# A nanobody on the strand and helix face of a thioredoxin-like domain

The target was a thioredoxin domain-containing protein from Desulfobacteraceae, possibly one domain of a longer chain. The binder was a nanobody of 120 residues. Both are numbered sequentially along the chains shown, so the nanobody numbers don't follow an antibody scheme.

Target sequence: MKYKKRTITLILLACSLTFAWAATPEKTTRITWTTYEKGMAMAEKQNKKIFLYFHADWCTYCKKMELTTFKDKGIIDYLNKNYIAITVDSDREKKIASRFGVRGLPTTWFLKSDSGKLSSMPGYIDANRLLTILKFINTESYEKMSYQDFKATL

Starting design: QVQLQESGGGSVQAGGSLRLSCVASGSLYKFRQVDWYRQAPGKQRELVAGINLFDGTSYGDFVKGRFTISRDNAKNTVYLQMDSLKPEDTAVYYCAATERGSKGRNYHYWGHGTQVTVSS

Computed backbone of the complex, before any changes:
Amino acid sequence: MKYKKRTITLILLACSLTFAWAATPEKTTRITWTTYEKGMAMAEKQNKKIFLYFHADWCTYCKKMELTTFKDKGIIDYLNKNYIAITVDSDREKKIASRFGVRGLPTTWFLKSDSGKLSSMPGYIDANRLLTILKFINTESYEKMSYQDFKATL
Amino acid sequence: QVQLQESGGGSVQAGGSLRLSCVASGSLYKFRQVDWYRQAPGKQRELVAGINLFDGTSYGDFVKGRFTISRDNAKNTVYLQMDSLKPEDTAVYYCAATERGSKGRNYHYWGHGTQVTVSS
């Protein structure tokens, strides 16, 4: 028996086992949310941008965003790969909501890894618009061009 | 220091329109927030409209539907289009800008204001 045939067979079996393992990751079907304090520490350590989401149980547009935008596969994949996603219940964390000047819900804040404020978006954001914003922030294109110019490159 | 310059104020009859402009010494699209405020005599300043880094807009409750904030990057200008003006809109209108990336600081820059007068 030649080593090449045995090596090819072992590689194919390893690839099959790799596919089997990759077919069951339930975490990749949802945004990985964290708390404010833990998320701020993770973002600094991992050098990732922060996606900071403010909501409350009574907020109808928050529920809409959670059932539509945050269920979009593109949003889930991009956030989980590139950002630390933090969720804040504005009724339970009033001090944090006040620190960010949150007046209406939902409100989304984009921060640098060191917690420096980049910008915020008031209200509901659909998946296509949010993904464009996420890319604009993550690529740091805001240092080189306007948001309108960035959209034109897509 | 950033300098902000408002223009486009003036006198109009009720139901009329005005367009305010705000130009900065630096590029306005780089600020995380640009806002219009107004102040009538004897009253506190109040938020009229804002535009963020992503061209997302917000408005004070009293303004909804009558005013539109926008940005023209080619002219480095933020506009406030004011339609269906009422006498209660009479005020000095100010442009304000907030820097992005200020860790622990909120640097705000204010223009000198432009007068809007709406007569009955």

Every structure and binding effect described here was computed by a model; nothing was measured at the bench.

The starting nanobody sat across a strand region of the target (W109 to P122) and the helices beside it (I133 to Q148). In CDR2, binder F54 filled a greasy pocket formed by target F110, M121, I133, F136, I137 and Y147, with L53 next to it on S119, F136 and Y142. In CDR3, R100 formed a salt bridge with target E143, and G101 paired backbone to backbone with K117. In CDR1, Y29 rested on M145 and S146, while R32 lay close to K117, a residue of like charge.

## 1. Y29K + R32V + F54Y

This mutant swapped two CDR1 residues and the CDR2 pocket residue, and its predicted binding was far weaker than that of the starting design, which stayed the best design so far. Y29 had covered target M145 and S146, R32 had touched K117 and L118, and F54 had filled the pocket. The model gave no reliable placement for the mutant, so its new contacts can't be read. One possible factor is the tyrosine hydroxyl, a polar group in a largely greasy pocket, but the three swaps weren't separated.

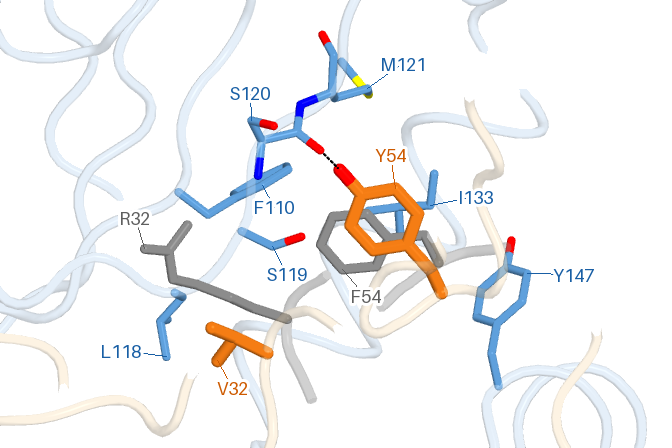
Close-up of F54Y and R32V, with the old side chains in gray, the new ones in orange and target residues F110, L118, S119, S120, M121, I133 and Y147 in blue. Throughout, dashed lines are the polar contacts of just the one model drawn; a bond that most other predictions lack is treated as absent in the text.

## 2. Y29N + N52W + R100D

One swap in each CDR made up this mutant, which was predicted to be strongly deleterious; the starting design was kept. The side chain of N52 had hydrogen-bonded to the backbone of target S120, and R100 had paired with E143. Again the binder could not be placed with confidence. R100D probably hurt, since it put a negative charge where the starting design had faced the negative E143, though its share of the loss is unknown.

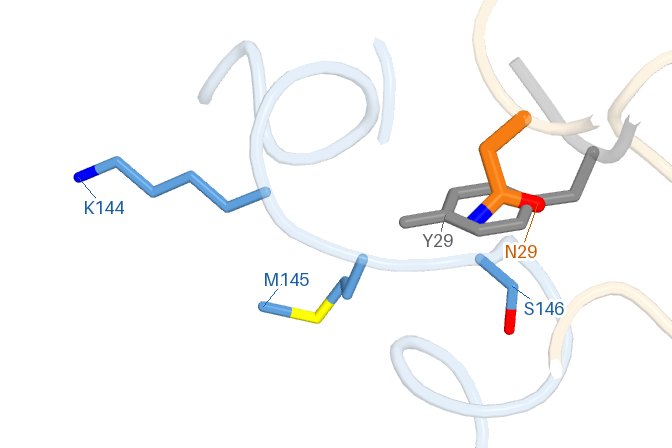
Close-up of Y29N, with the variant laid onto the earlier design's pose, near target K144, M145 and S146.

## 3. F54A + G56I + R100E

Predicted binding was weaker for this mutant, with two swaps in CDR2 and one in CDR3, and it was not carried forward. A54 kept only M121 and Y147 of the pocket contacts F54 had made. I56 gained packing against target M121 and P122, where G56 had made only a slight contact with R129. E100 exchanged the salt bridge with E143 for one with K112, and G101 lost its backbone pairing with K117. The small alanine probably left much of the pocket unfilled, a loss the new contacts did not make up.

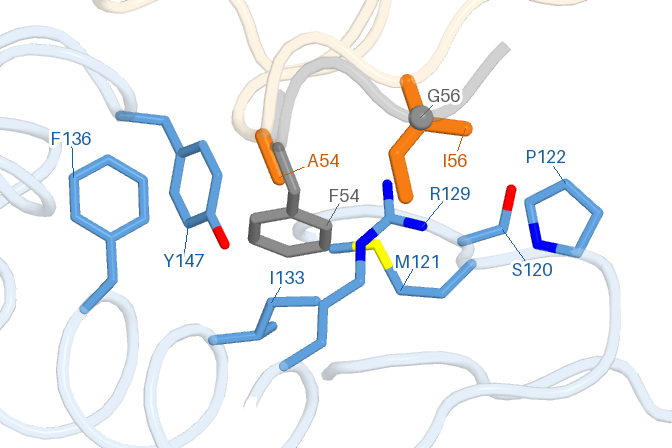
Close-up of F54A and G56I, with target S120, M121, P122, R129, I133, F136 and Y147.

## 4. Y29F + L53N + G101Y

With one swap in each CDR, this mutant was predicted to be neutral, and the best design so far did not change. F29 still covered M145 and S146 and also reached K144. N53 gave up the greasy contacts of L53 for a hydrogen bond with S119. Y101 kept the backbone pairing with K117 and added packing on K112 and G116. Against that, R100 lost its salt bridge with E143. Gains and losses may simply have balanced.

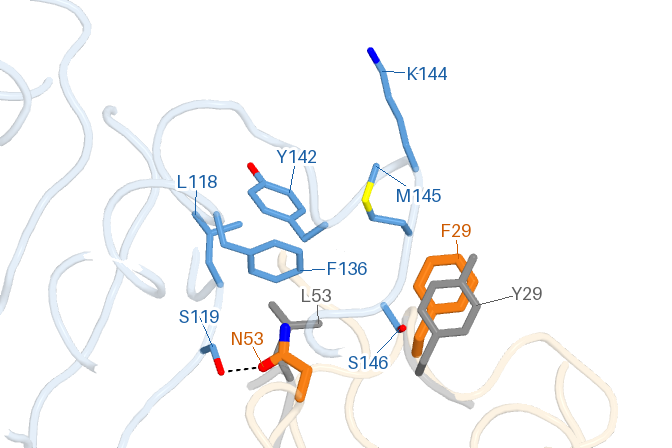
Close-up of Y29F and L53N, with target L118, S119, F136, Y142, K144, M145 and S146.

## 5. R32A + F54L

This mutant, with one swap in CDR1 and one in CDR2, had stronger predicted binding and became the best design so far. L54 held on to every pocket contact of F54 except I137. A32 made only a slight contact with L118, where R32 had lain against K117 and L118. Elsewhere, N52 gained a hydrogen bond with S119, and S102 gained backbone pairing with K117. Removing a positive charge from beside K117 is a plausible part of the benefit, but the two swaps were made together.

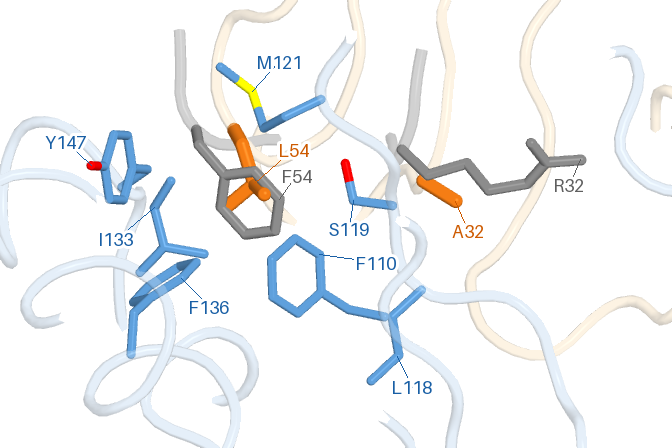
Close-up of F54L and R32A, with target F110, L118, S119, M121, I133, F136 and Y147.

## 6. N52T + D55Y + G104D

Two CDR2 swaps and one in CDR3 left predicted binding about the same, so none was carried forward. T52 kept both hydrogen bonds of N52, to S119 and to the backbone of S120. Y55 lay against Q148, which D55 had only grazed, and D104 gained a bond from its own backbone to K117. Threonine, also small and polar, seems to have been a fair stand-in for asparagine.

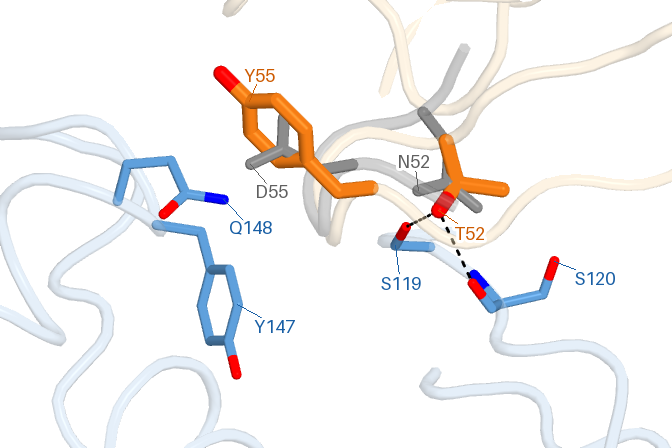
Close-up of N52T and D55Y, with target S119, S120, Y147 and Q148.

## 7. K30H + F31R

These neighboring CDR1 swaps gave a mutant with weaker predicted binding, and the best design so far was retained. Neither K30 nor F31 had held a steady contact. H30 now lay against M145 and S146, and R31 grazed Y142 and E143. The whole binder shifted, however: L53 and R100 lost their packing on Y142, and L54 lost Y147. Those losses probably outweighed the new CDR1 contacts, and they can't be assigned to either swap.

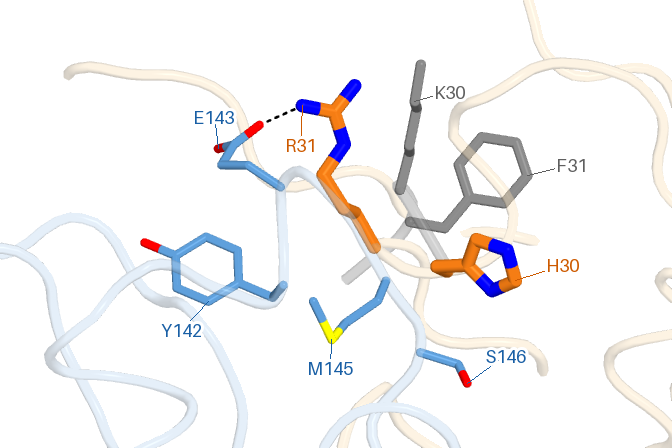
Close-up of K30H and F31R, with target Y142, E143, M145 and S146.

## 8. R100K + G101P

This pair of CDR3 swaps was predicted to be neutral, and the best design so far stood. K100 kept the packing of R100 on L118 and Y142 but replaced the salt bridge to E143 with a hydrogen bond to the backbone of Y142. P101 lost the backbone pairing with K117, yet its backbone bonded to K112 and its ring lay against K112, G116, K117 and L118. Lysine kept the positive charge near E143, which may be why the exchange cost little.

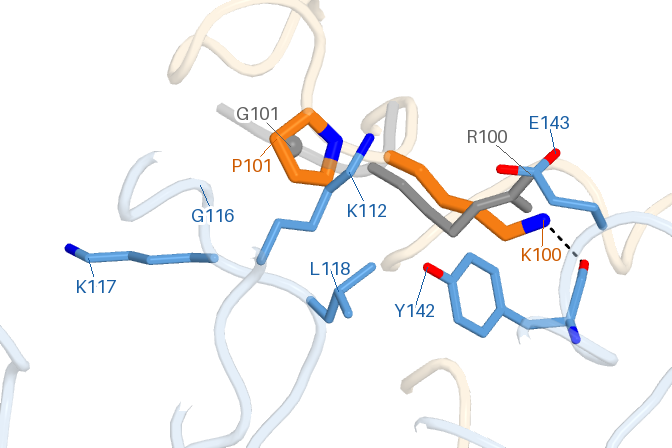
Close-up of G101P and R100K, with target K112, G116, K117, L118, Y142 and E143.

## 9. A32E + K103R

Predicted binding was weaker with this CDR1 and CDR3 pair, and neither swap was kept. E32 only grazed K117 and L118, despite carrying a charge opposite to that of K117. R103 lost the slight contacts K103 had made with D114, S115 and K117. G101 and S102 both lost their backbone pairing with K117, and this loss along the strand is the likeliest reason for the decline.

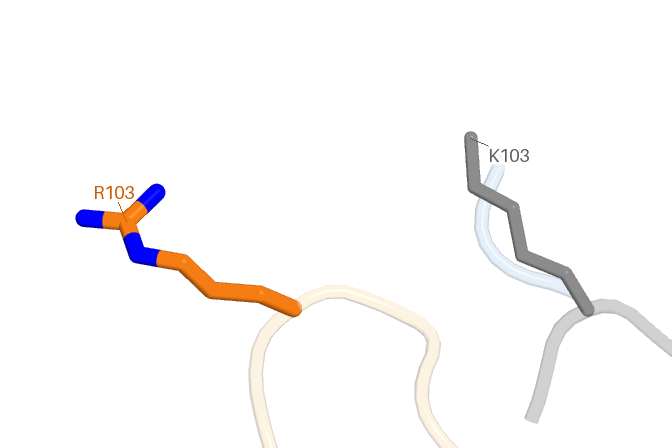
Close-up of K103R, with the old binder laid onto the new pose and no target residue close enough to be drawn.

## 10. Y29N + G56R + R100Y

This mutant, with one swap in each CDR, was predicted to be strongly deleterious, and the best design so far remained in place. Y29 had packed on K144, M145 and S146; N29 reached only E143. R56 gained P122. Y100 lost L118, Y142 and the salt bridge to E143, and touched K117 instead. G101 and S102 also lost their backbone pairing. The missing positive charge opposite E143 probably contributed, although the swaps weren't isolated.

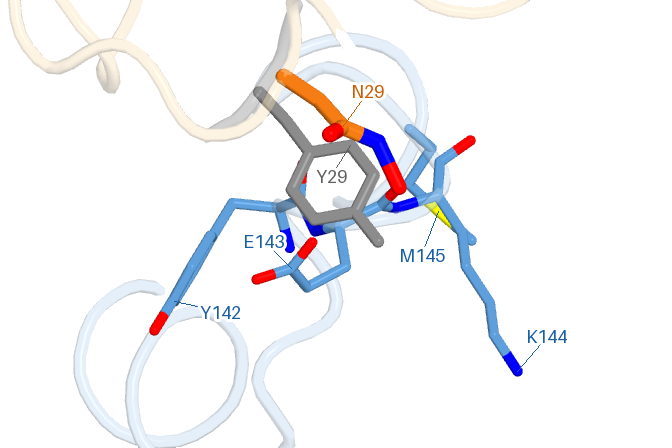
Close-up of Y29N, with the old binder laid onto the new pose, near target Y142, E143, K144 and M145.

## 11. G56K + G101S + S102R

One CDR2 swap and two in CDR3 gave weaker predicted binding, so the mutant was set aside. K56 packed on M121 and P122. S101 kept its pairing with K117 and added a backbone bond to K112. R102, however, lost the backbone pairing S102 had made with K117 and held no steady contact. An extra positive charge near K112 and K117 may have been unwelcome there.

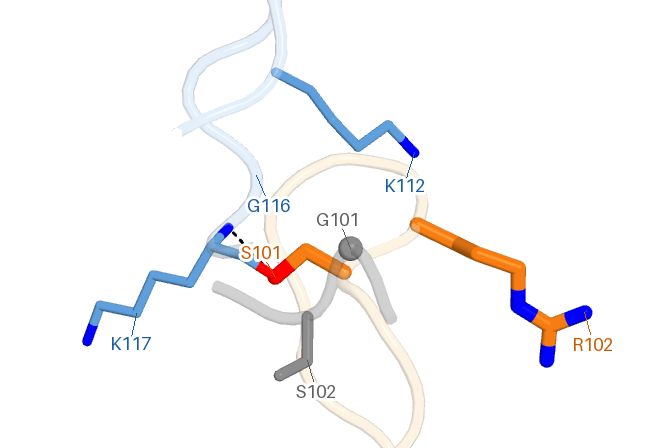
Close-up of G101S and S102R, with target K112, G116 and K117.

## 12. L53Y + R100F

With one CDR2 swap and one in CDR3, predicted binding was far weaker, and the best design so far held. Y53 kept S119 and F136 but lost Y142. F100 still covered L118 and Y142, as R100 had, but could not form the salt bridge with E143. Since the packing at position 100 survived, the lost charge is a likely contributor, alongside whatever L53Y cost.

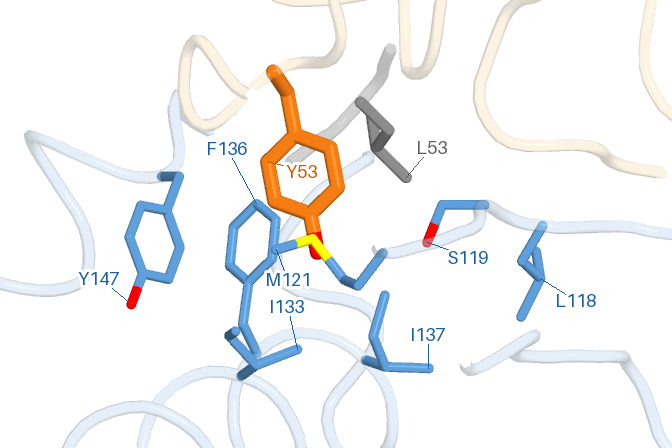
Close-up of L53Y, with target L118, S119, M121, I133, F136, I137 and Y147.

## 13. K30H + G56A + S102W

This mutant, with one swap in each CDR, was predicted to be beneficial and became the best design so far. H30 and A56 made only slight contacts. W102 kept the backbone pairing of S102 with K117 and added packing on W109 and K117. The broad aromatic surface of tryptophan probably helped, though the other two swaps may also have played a part.

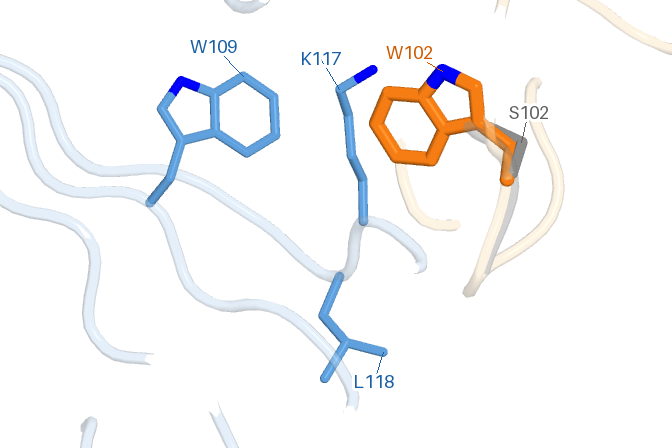
Close-up of S102W, with target W109, K117 and L118.

## 14. L53M + G104S + Y107P

One CDR2 swap and two in CDR3 made predicted binding stronger again, and all three were carried forward. M53 exchanged the F136 contact of L53 for L118 while keeping S119 and Y142. W102 now also reached L118. S104 did no more than G104 had, and position 107 had no steady target contact before or after. Y29 lost its contacts with K144. These modest changes don't clearly explain the gain.

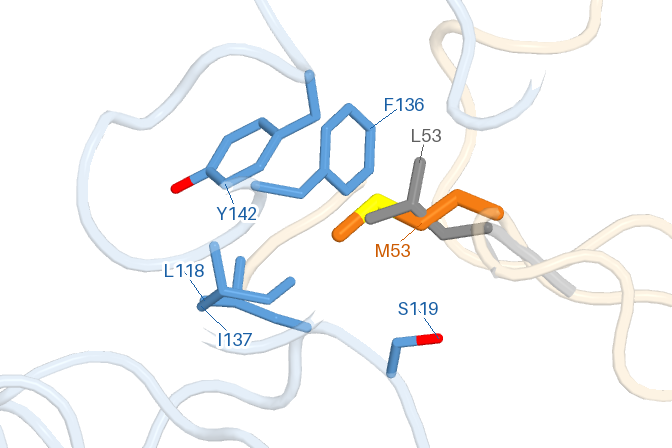
Close-up of L53M, with target L118, S119, F136, I137 and Y142.

## 15. L54F + S104D

This CDR2 and CDR3 pair weakened predicted binding, so the best design so far was unchanged. F54 kept all the pocket contacts of L54 and regained I137. D104 lost the slight contact of S104 with K117, and W102 lost L118. More contact in the pocket evidently did not mean stronger predicted binding; the bulkier ring may simply have suited it less well.

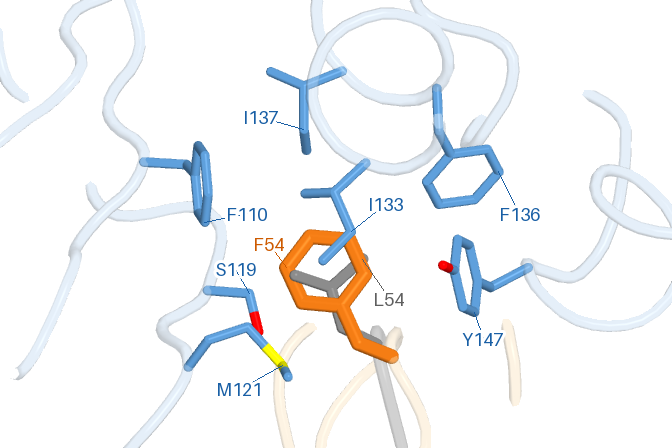
Close-up of L54F, with target F110, S119, M121, I133, F136, I137 and Y147.

## The overall best design

The best design overall was the mutant from trial 14, with predicted binding far stronger than the starting design's. It carried K30H + R32A + L53M + F54L + G56A + S102W + G104S + Y107P.

Final design: QVQLQESGGGSVQAGGSLRLSCVASGSLYHFAQVDWYRQAPGKQRELVAGINMLDATSYGDFVKGRFTISRDNAKNTVYLQMDSLKPEDTAVYYCAATERGWKSRNPHYWGHGTQVTVSS

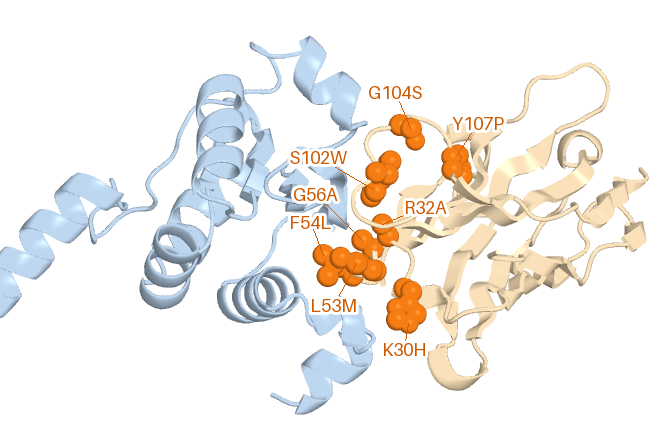
The whole final complex, with the target in pale blue, the binder in pale orange and the side chains that differ from the start as orange spheres.

## What this target wants from a binder

The predictions favor a greasy, medium-sized side chain at binder position 54, in the pocket lined by F110, M121, I133, F136 and Y147. Leucine appeared in the stronger designs, while alanine, tyrosine and a return to phenylalanine all came in weaker mutants. Beside it, methionine or leucine suited position 53; asparagine was tolerated in a neutral mutant. At position 52, a small polar residue, asparagine or threonine, could bond with S119 and S120.

Position 100 calls for a positive charge near E143. Arginine served throughout and lysine was neutral, whereas every mutant with an acidic or aromatic residue there was predicted to bind less well. Positions 101 and 102 should keep bonding along the K112 to K117 strand, and tryptophan at 102 looks promising over W109, K117 and L118.

In CDR1, an aromatic residue at position 29 suits M145 and S146; asparagine and lysine appeared only in far weaker mutants. Small, uncharged alanine is the best-supported choice at position 32, near K117. Larger residues at position 56 gained contacts, but only in weaker mutants. Because most swaps were tested together, these preferences are leads to test one at a time, not settled rules.